# Mutating a minibinder against a Methanosphaera chorismate mutase domain

The target is a chorismate mutase domain-containing protein from Methanosphaera.

Target sequence: MDEKEAEILLEKSRNKIDEIDDNILRLIMERTSLSKDIIASKKALNKKLFDPTREKAIREKILKKLSDTEINKDKVLEIFDLLAQINKEEQKKYL

Starting minibinder sequence: QSMLSQFESPEEAQEFKRSFLIFVRGVFDKEEYAKFMALVKKAVAENGPNPSEEEAKKMAEKVEKIFEEEFGIPLSIFFDEEDLMKFLAVMANQ

Structure prediction before any mutation:
Amino acid sequence: MDEKEAEILLEKSRNKIDEIDDNILRLIMERTSLSKDIIASKKALNKKLFDPTREKAIREKILKKLSDTEINKDKVLEIFDLLAQINKEEQKKYL
Amino acid sequence: QSMLSQFESPEEAQEFKRSFLIFVRGVFDKEEYAKFMALVKKAVAENGPNPSEEEAKKMAEKVEKIFEEEFGIPLSIFFDEEDLMKFLAVMANQ
Repeated sequence: MDEKEAEILLEKSRNKIDEIDDNILRLIMERTSLSKDIIASKKALNKKLFDPTREKAIREKILKKLSDTEINKDKVLEIFDLLAQINKEEQKKYL
Repeated sequence: QSMLSQFESPEEAQEFKRSFLIFVRGVFDKEEYAKFMALVKKAVAENGPNPSEEEAKKMAEKVEKIFEEEFGIPLSIFFDEEDLMKFLAVMANQ
């Protein structure tokens, strides 16, 4: 691959990453927007915010989906841990 | 009876601890989290390892009382007292 071909591939890749990052941000915001409905539902069901069974189920589903991949599974789990923390902070606003 | 015996394995206890820590890091702001963890550390240090269910309940009641006195927030809106007791027992286990 010559230098010009490398430069074109790099810029194309960066542009695609930018598009992907826009979608990731939108999905994070959409995921977080469910917090009001989750709290309303938990209140009606007399359920506590802390739900370790649900957290375990999410972790197991992610690991199953990644089982045939070479991605760093620990890093993916850390991303979802942070997403859970964002959601809990938002849910607290509706207590 | 040891509170830790409620877990089927050491791996289950560590998974519970992880889940509890992720939760409190999310639901507490910086000052609430720092105070909560300080109360846990103090309760663990005062009680020692392998709390019984009765000991874990006393530890949990103290943490709950002091946290509510400082922030006006009853911990019972976030989690059951038994879950706090389990967390304290795992934190006490070295």

All structures and changes in binding described here are predictions, not measurements.

## Round 1: S19F, F20I and I22R

Combining S19F, F20I and I22R in the binder's first helix reduces predicted binding, so the starting design remains the incumbent, the best design so far. In it, S19 and F20 rest on target F50, while I22 lies against target D81 and Q85. The mutant cannot be placed reliably on the target. Crowding or reshaping the surface around F50 may be responsible, but the three effects cannot be separated.

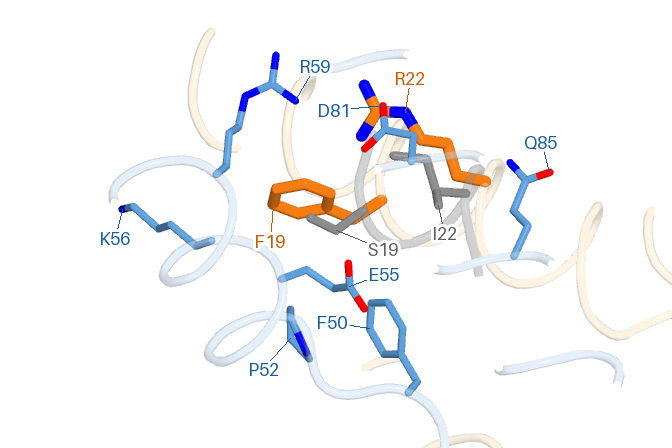
S19F and I22R near target F50, D81 and Q85, with old side chains in gray, new ones in orange and target residues in blue. Each close-up shows one of several predicted models, with close polar atoms joined by dashes; the text counts only contacts that most of the models share.

## Round 2: R25S

With R25S, also in helix 1, predicted binding is essentially unchanged. The arginine packs against target Q85, whereas the serine hydrogen-bonds to it, and a backbone hydrogen bond between binder G26 and target E89 disappears. The gain and loss may offset each other. The incumbent keeps R25.

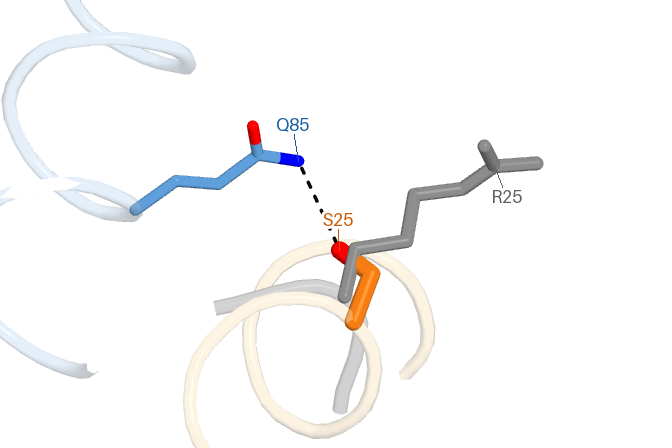
R25S beside target Q85.

## Round 3: R25H

R25H leaves predicted binding about the same and is not adopted. Histidine lies against target Q85 much as arginine does. Since three quite different side chains perform alike, neither the length nor the charge of arginine appears necessary here.

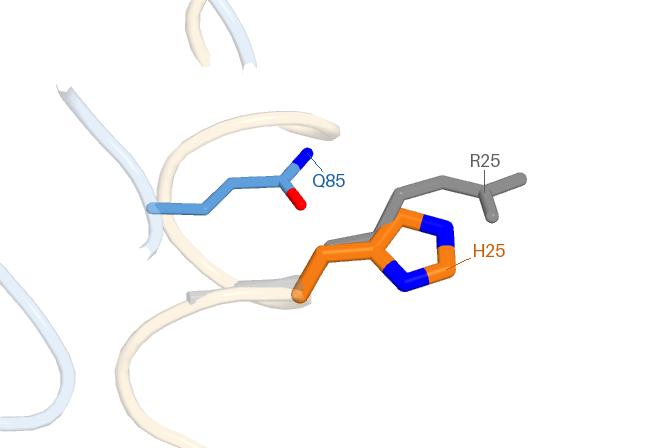
R25H with target Q85.

## Round 4: E15W

E15W, in helix 1, improves predicted binding and gives a new incumbent. The glutamate forms a salt bridge with target R59; the tryptophan instead packs against both R59 and target L77. A broad indole ring suits the flat guanidinium group and aliphatic stem of arginine, and can also cover a leucine.

The surrounding charges rearrange too. Binder E8 gains a salt bridge to target K56, binder E12 gains bridges to K56 and R59, and binder R18 no longer sits near the like charge of R59. The benefit may therefore come from both packing and better charge pairing.

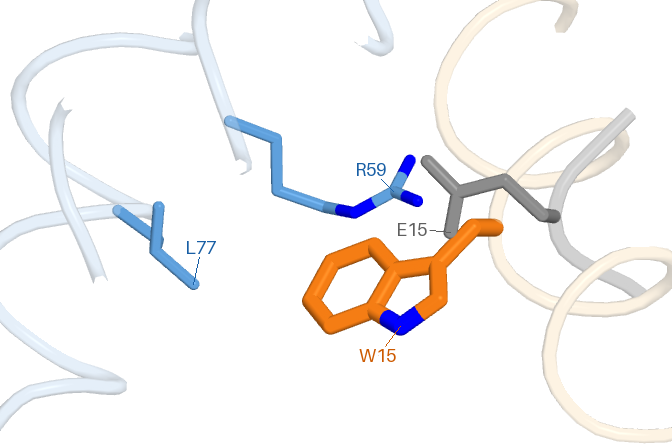
E15W with target R59 and L77.

## Round 5: F23S

Predicted binding is improved by F23S, which joins W15 in the incumbent. The phenylalanine reaches from helix 1 to target L49, F50 and K88, while the serine touches only F50. Its neighbors, however, gain contacts: binder I22 with target A84, binder R25 with target Q85, and binder V27 with target L49. Removing the ring plausibly lets the helix settle more snugly, so a side chain with many contacts is not necessarily the best fit.

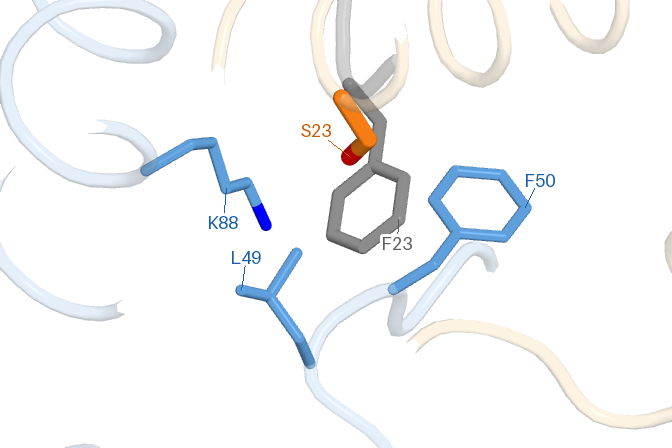
F23S among target L49, F50 and K88.

## Round 6: D80Q

The loop mutation D80Q leaves predicted binding effectively unchanged, and the incumbent stands. The aspartate only grazes target K48, whereas the longer, neutral glutamine packs against it. That added contact is apparently too modest to matter, or is balanced by the loss of a negative charge near the lysine.

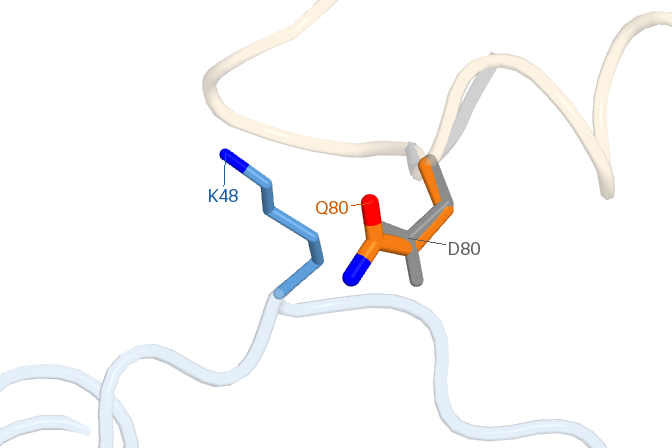
D80Q next to target K48.

## Round 7: I77M

After I77M, in the same loop, predicted binding is much the same. Isoleucine and methionine both lean on target L95, suggesting that this contact accepts either a branched or a flexible hydrophobic chain. I77 is retained.

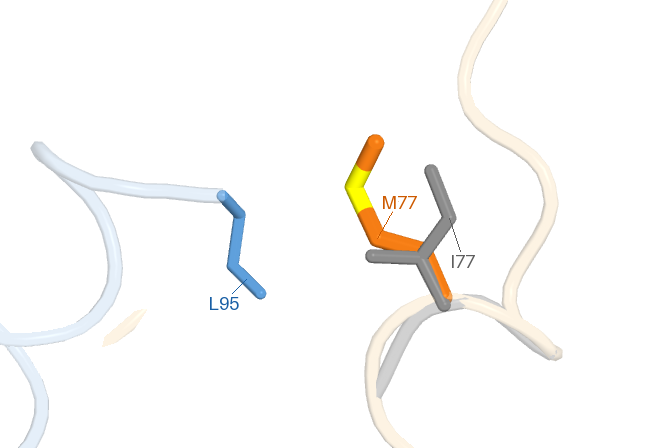
I77M alongside target L95.

## Round 8: W15E

W15E restores the starting residue, now alongside S23, and predicted binding is reduced. The glutamate touches target R59 and recovers its salt bridge, but does not reach target L77. Binder E8 and E12 lose their respective bridges to target K56 and R59, and binder R18 again approaches R59. Relief of a like-charge pairing between binder E12 and target E60 evidently does not compensate. This mirrors round 4, and W15 stays.

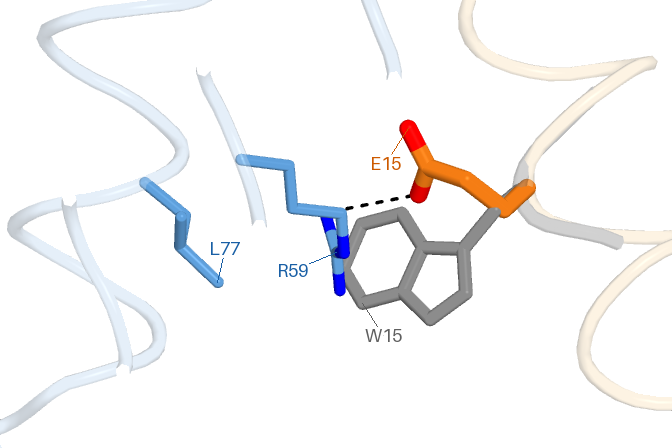
W15E with target R59 and L77.

## Round 9: W15D, S19L and F20W

Together, W15D, S19L and F20W sharply reduce predicted binding and are discarded. In the incumbent, W15 covers target R59 and L77, S19 meets target F50 and E55, and F20 also meets F50. No dependable bound arrangement emerges for the mutant. Round 8 suggests that an acid at position 15 is costly, and larger residues at 19 and 20 may add crowding, though their shares are unknown.

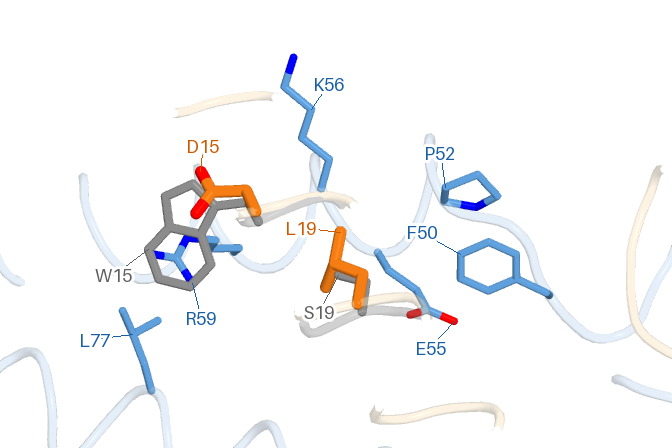
S19L and W15D near target F50, E55, R59 and L77.

## Round 10: D83L

Predicted binding is greatly reduced by D83L in helix 4, so D83 remains. Leucine contacts target F50 and P52 just as aspartate does. Elsewhere, binder E8 loses its bridge to target K56 and binder V27 loses its packing against target K92, while binder G26 gains a backbone hydrogen bond to target E89. These mixed shifts do not readily explain so large a drop. Aspartate might help organize the helix and preceding loop, but that is conjecture.

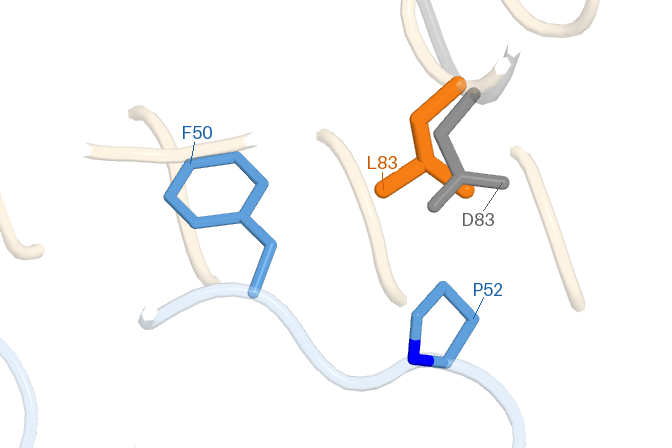
D83L beside target F50 and P52.

## Round 11: D29L, F78K and D80S

The loop mutations D29L, F78K and D80S strongly reduce predicted binding, and none is kept. In the incumbent, D29 has no persistent target contact and D80 merely brushes target K48. F78, by contrast, forms backbone hydrogen bonds with target L49 and F50 and packs against target K92 and L95.

The mutant has no well-defined docking position. F78K is the likeliest cause, because it replaces an aromatic anchor with a flexible positive charge near a target lysine, but it is not tested alone.

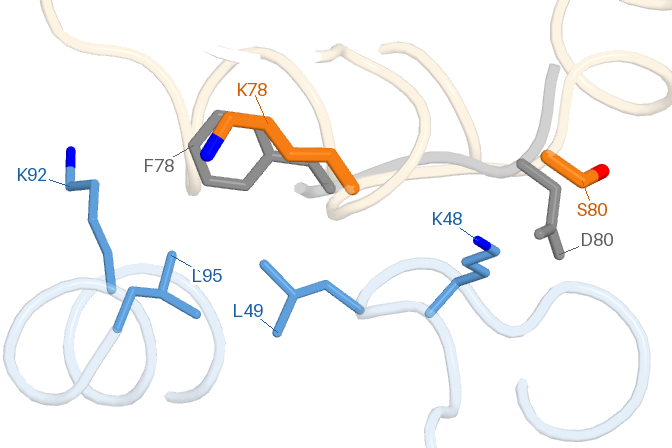
F78K and D80S with target K48, L49, K92 and L95.

## Round 12: F20K

With F20K alone, predicted binding is severely reduced and the incumbent is retained. The phenylalanine packs against target F50, whereas the lysine variant cannot be positioned with confidence. The mutation probably both removes favorable ring-to-ring packing and puts a charge where water cannot easily reach it.

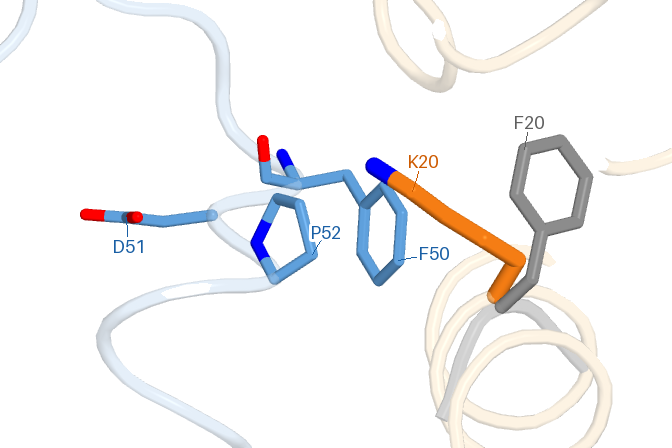
F20K laid onto the earlier design's pose, with target F50, D51 and P52.

## Round 13: F20V

F20V reduces predicted binding by a wide margin and is set aside. Valine is hydrophobic, but keeps no stable contact with target F50, presumably because it is too short. The binder's loop also shifts: the backbone hydrogen bond to target L49 passes from F78 to I77, and binder R25 comes off target Q85. Hydrophobicity alone thus seems insufficient at position 20.

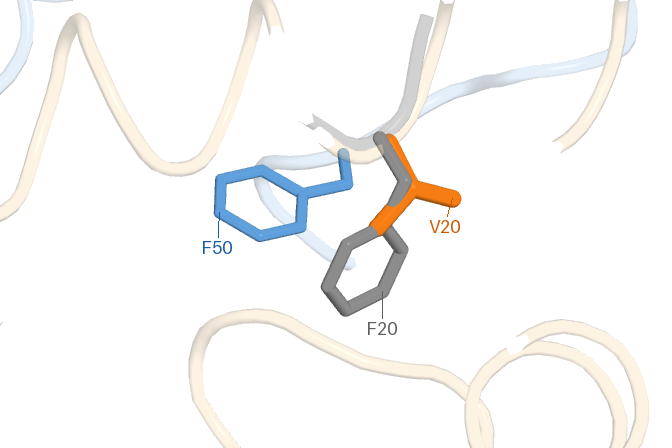
F20V facing target F50.

## Round 14: F20W, R25K and I77F

When F20W, R25K and I77F are combined, predicted binding is greatly reduced, and the incumbent holds. Each new side chain keeps its predecessor's target partner, F50, Q85 and L95 respectively, so the contacts do not explain the loss. Given the sensitivity of position 20, an ill-fitting tryptophan is a reasonable suspect, but the other two mutations cannot be excluded.

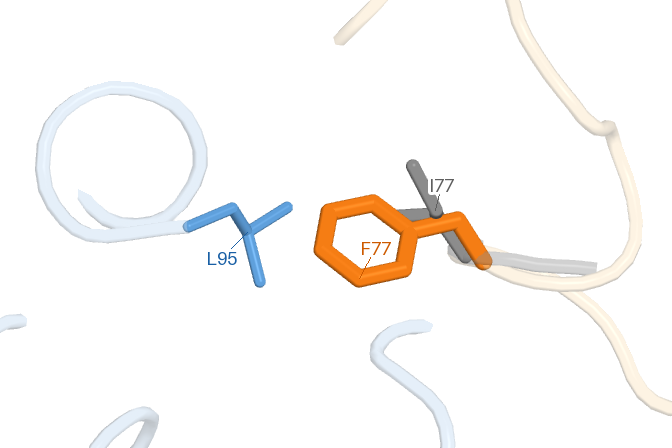
I77F beside target L95.

## Round 15: D80W

Introducing D80W improves predicted binding, and the variant becomes the incumbent. Where aspartate makes only glancing contact with target K48, tryptophan packs against it, although binder D83 loses contact with target P52. Glutamine also reaches K48 in round 6 without benefit, so simply making contact or removing the charge seems insufficient. The wide indole face probably covers more of the lysine's hydrocarbon chain.

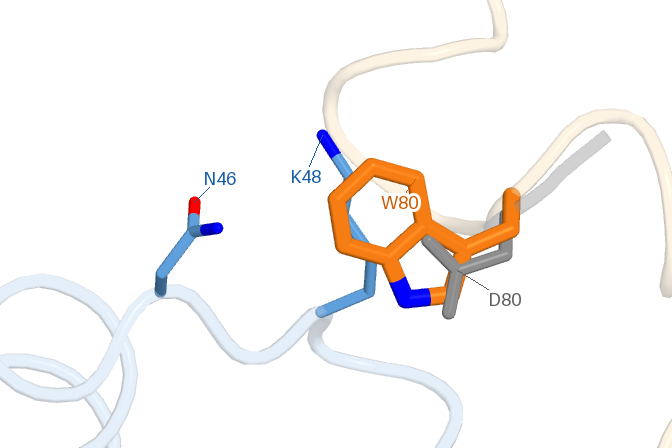
D80W with target N46 and K48.

## Round 16: I22V, E32Q and E70K

Predicted binding is improved with I22V, E32Q and E70K, and all three are carried forward. In helix 1, the smaller valine preserves isoleucine's contacts with target D81, A84 and Q85. In helix 2, E32Q trades a salt bridge with target K92 for a faint touch. Position 70, in helix 3, has no lasting target contact before or after. Meanwhile, binder R18 gains a salt bridge to target D74. A subtle reseating of helix 1 could account for this, but no single mutation can be credited.

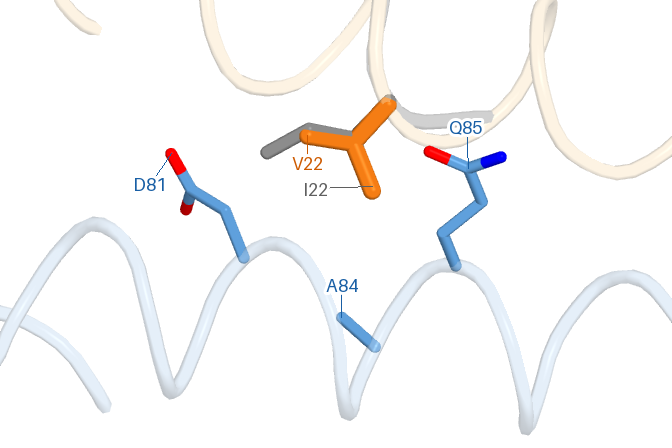
I22V against target D81, A84 and Q85.

## Round 17: P74K

P74K leaves predicted binding roughly unchanged and is not taken up. Neither proline nor lysine at this loop position engages the target consistently. Nearby binder I77 picks up packing against target L95, with no evident benefit.

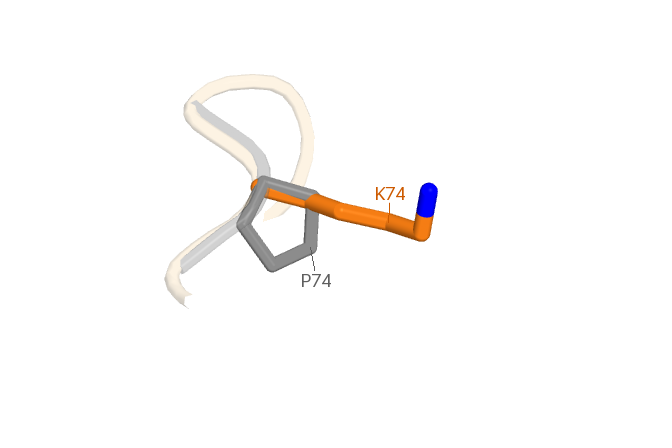
P74K, with no target residue close enough to be drawn.

## The final design

The best design overall is the incumbent from round 16, carrying E15W, I22V, F23S, E32Q, E70K and D80W. Its predicted binding is greatly improved over the start, and its interface is modelled with confidence.

Final sequence: QSMLSQFESPEEAQWFKRSFLVSVRGVFDKEQYAKFMALVKKAVAENGPNPSEEEAKKMAEKVEKIFEEKFGIPLSIFFWEEDLMKFLAVMANQ

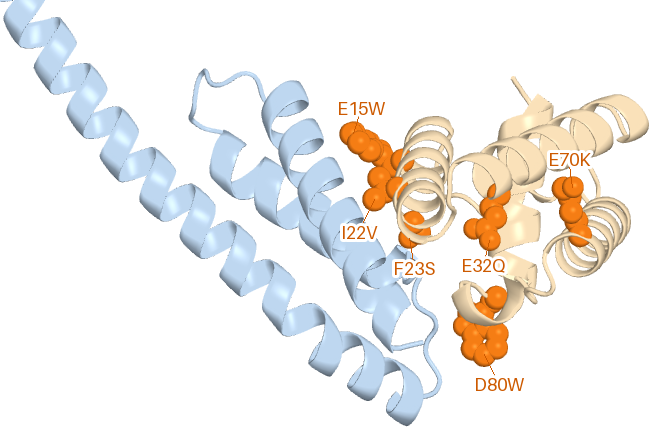
The final complex, with the target in pale blue, the binder in pale orange and side chains that differ from the start as orange spheres.

## What the predictions favor

The modelled interface centers on target F50, surrounded by binder F16, S19, F20, S23, F79 and D83. Binder F78 pairs its backbone with target L49 and F50 and rests on target L95. The predictions favor keeping phenylalanine at 20 and aspartate at 83. Keeping F78 and a small residue at 19 also looks prudent, although that evidence comes only from combined mutations.

Tryptophan is favored at 15, over target R59 and L77, and at 80, over target N46 and K48. Position 23 does better with serine than with phenylalanine, and in the final model S23 hydrogen-bonds to target K88. Valine fits at 22. Complementary charges flank this packing, with binder E8 and E12 meeting target K56 and R59, and binder R18 meeting target D74 and D81. Binder positions 25, 74 and 77 tolerate the single mutations tried.

The predictions argue against an acid at 15, a short or charged side chain at 20, and leucine at 83. They favor adding aromatic surface over the target's long basic side chains while preserving the fit of F20 and D83 around target F50.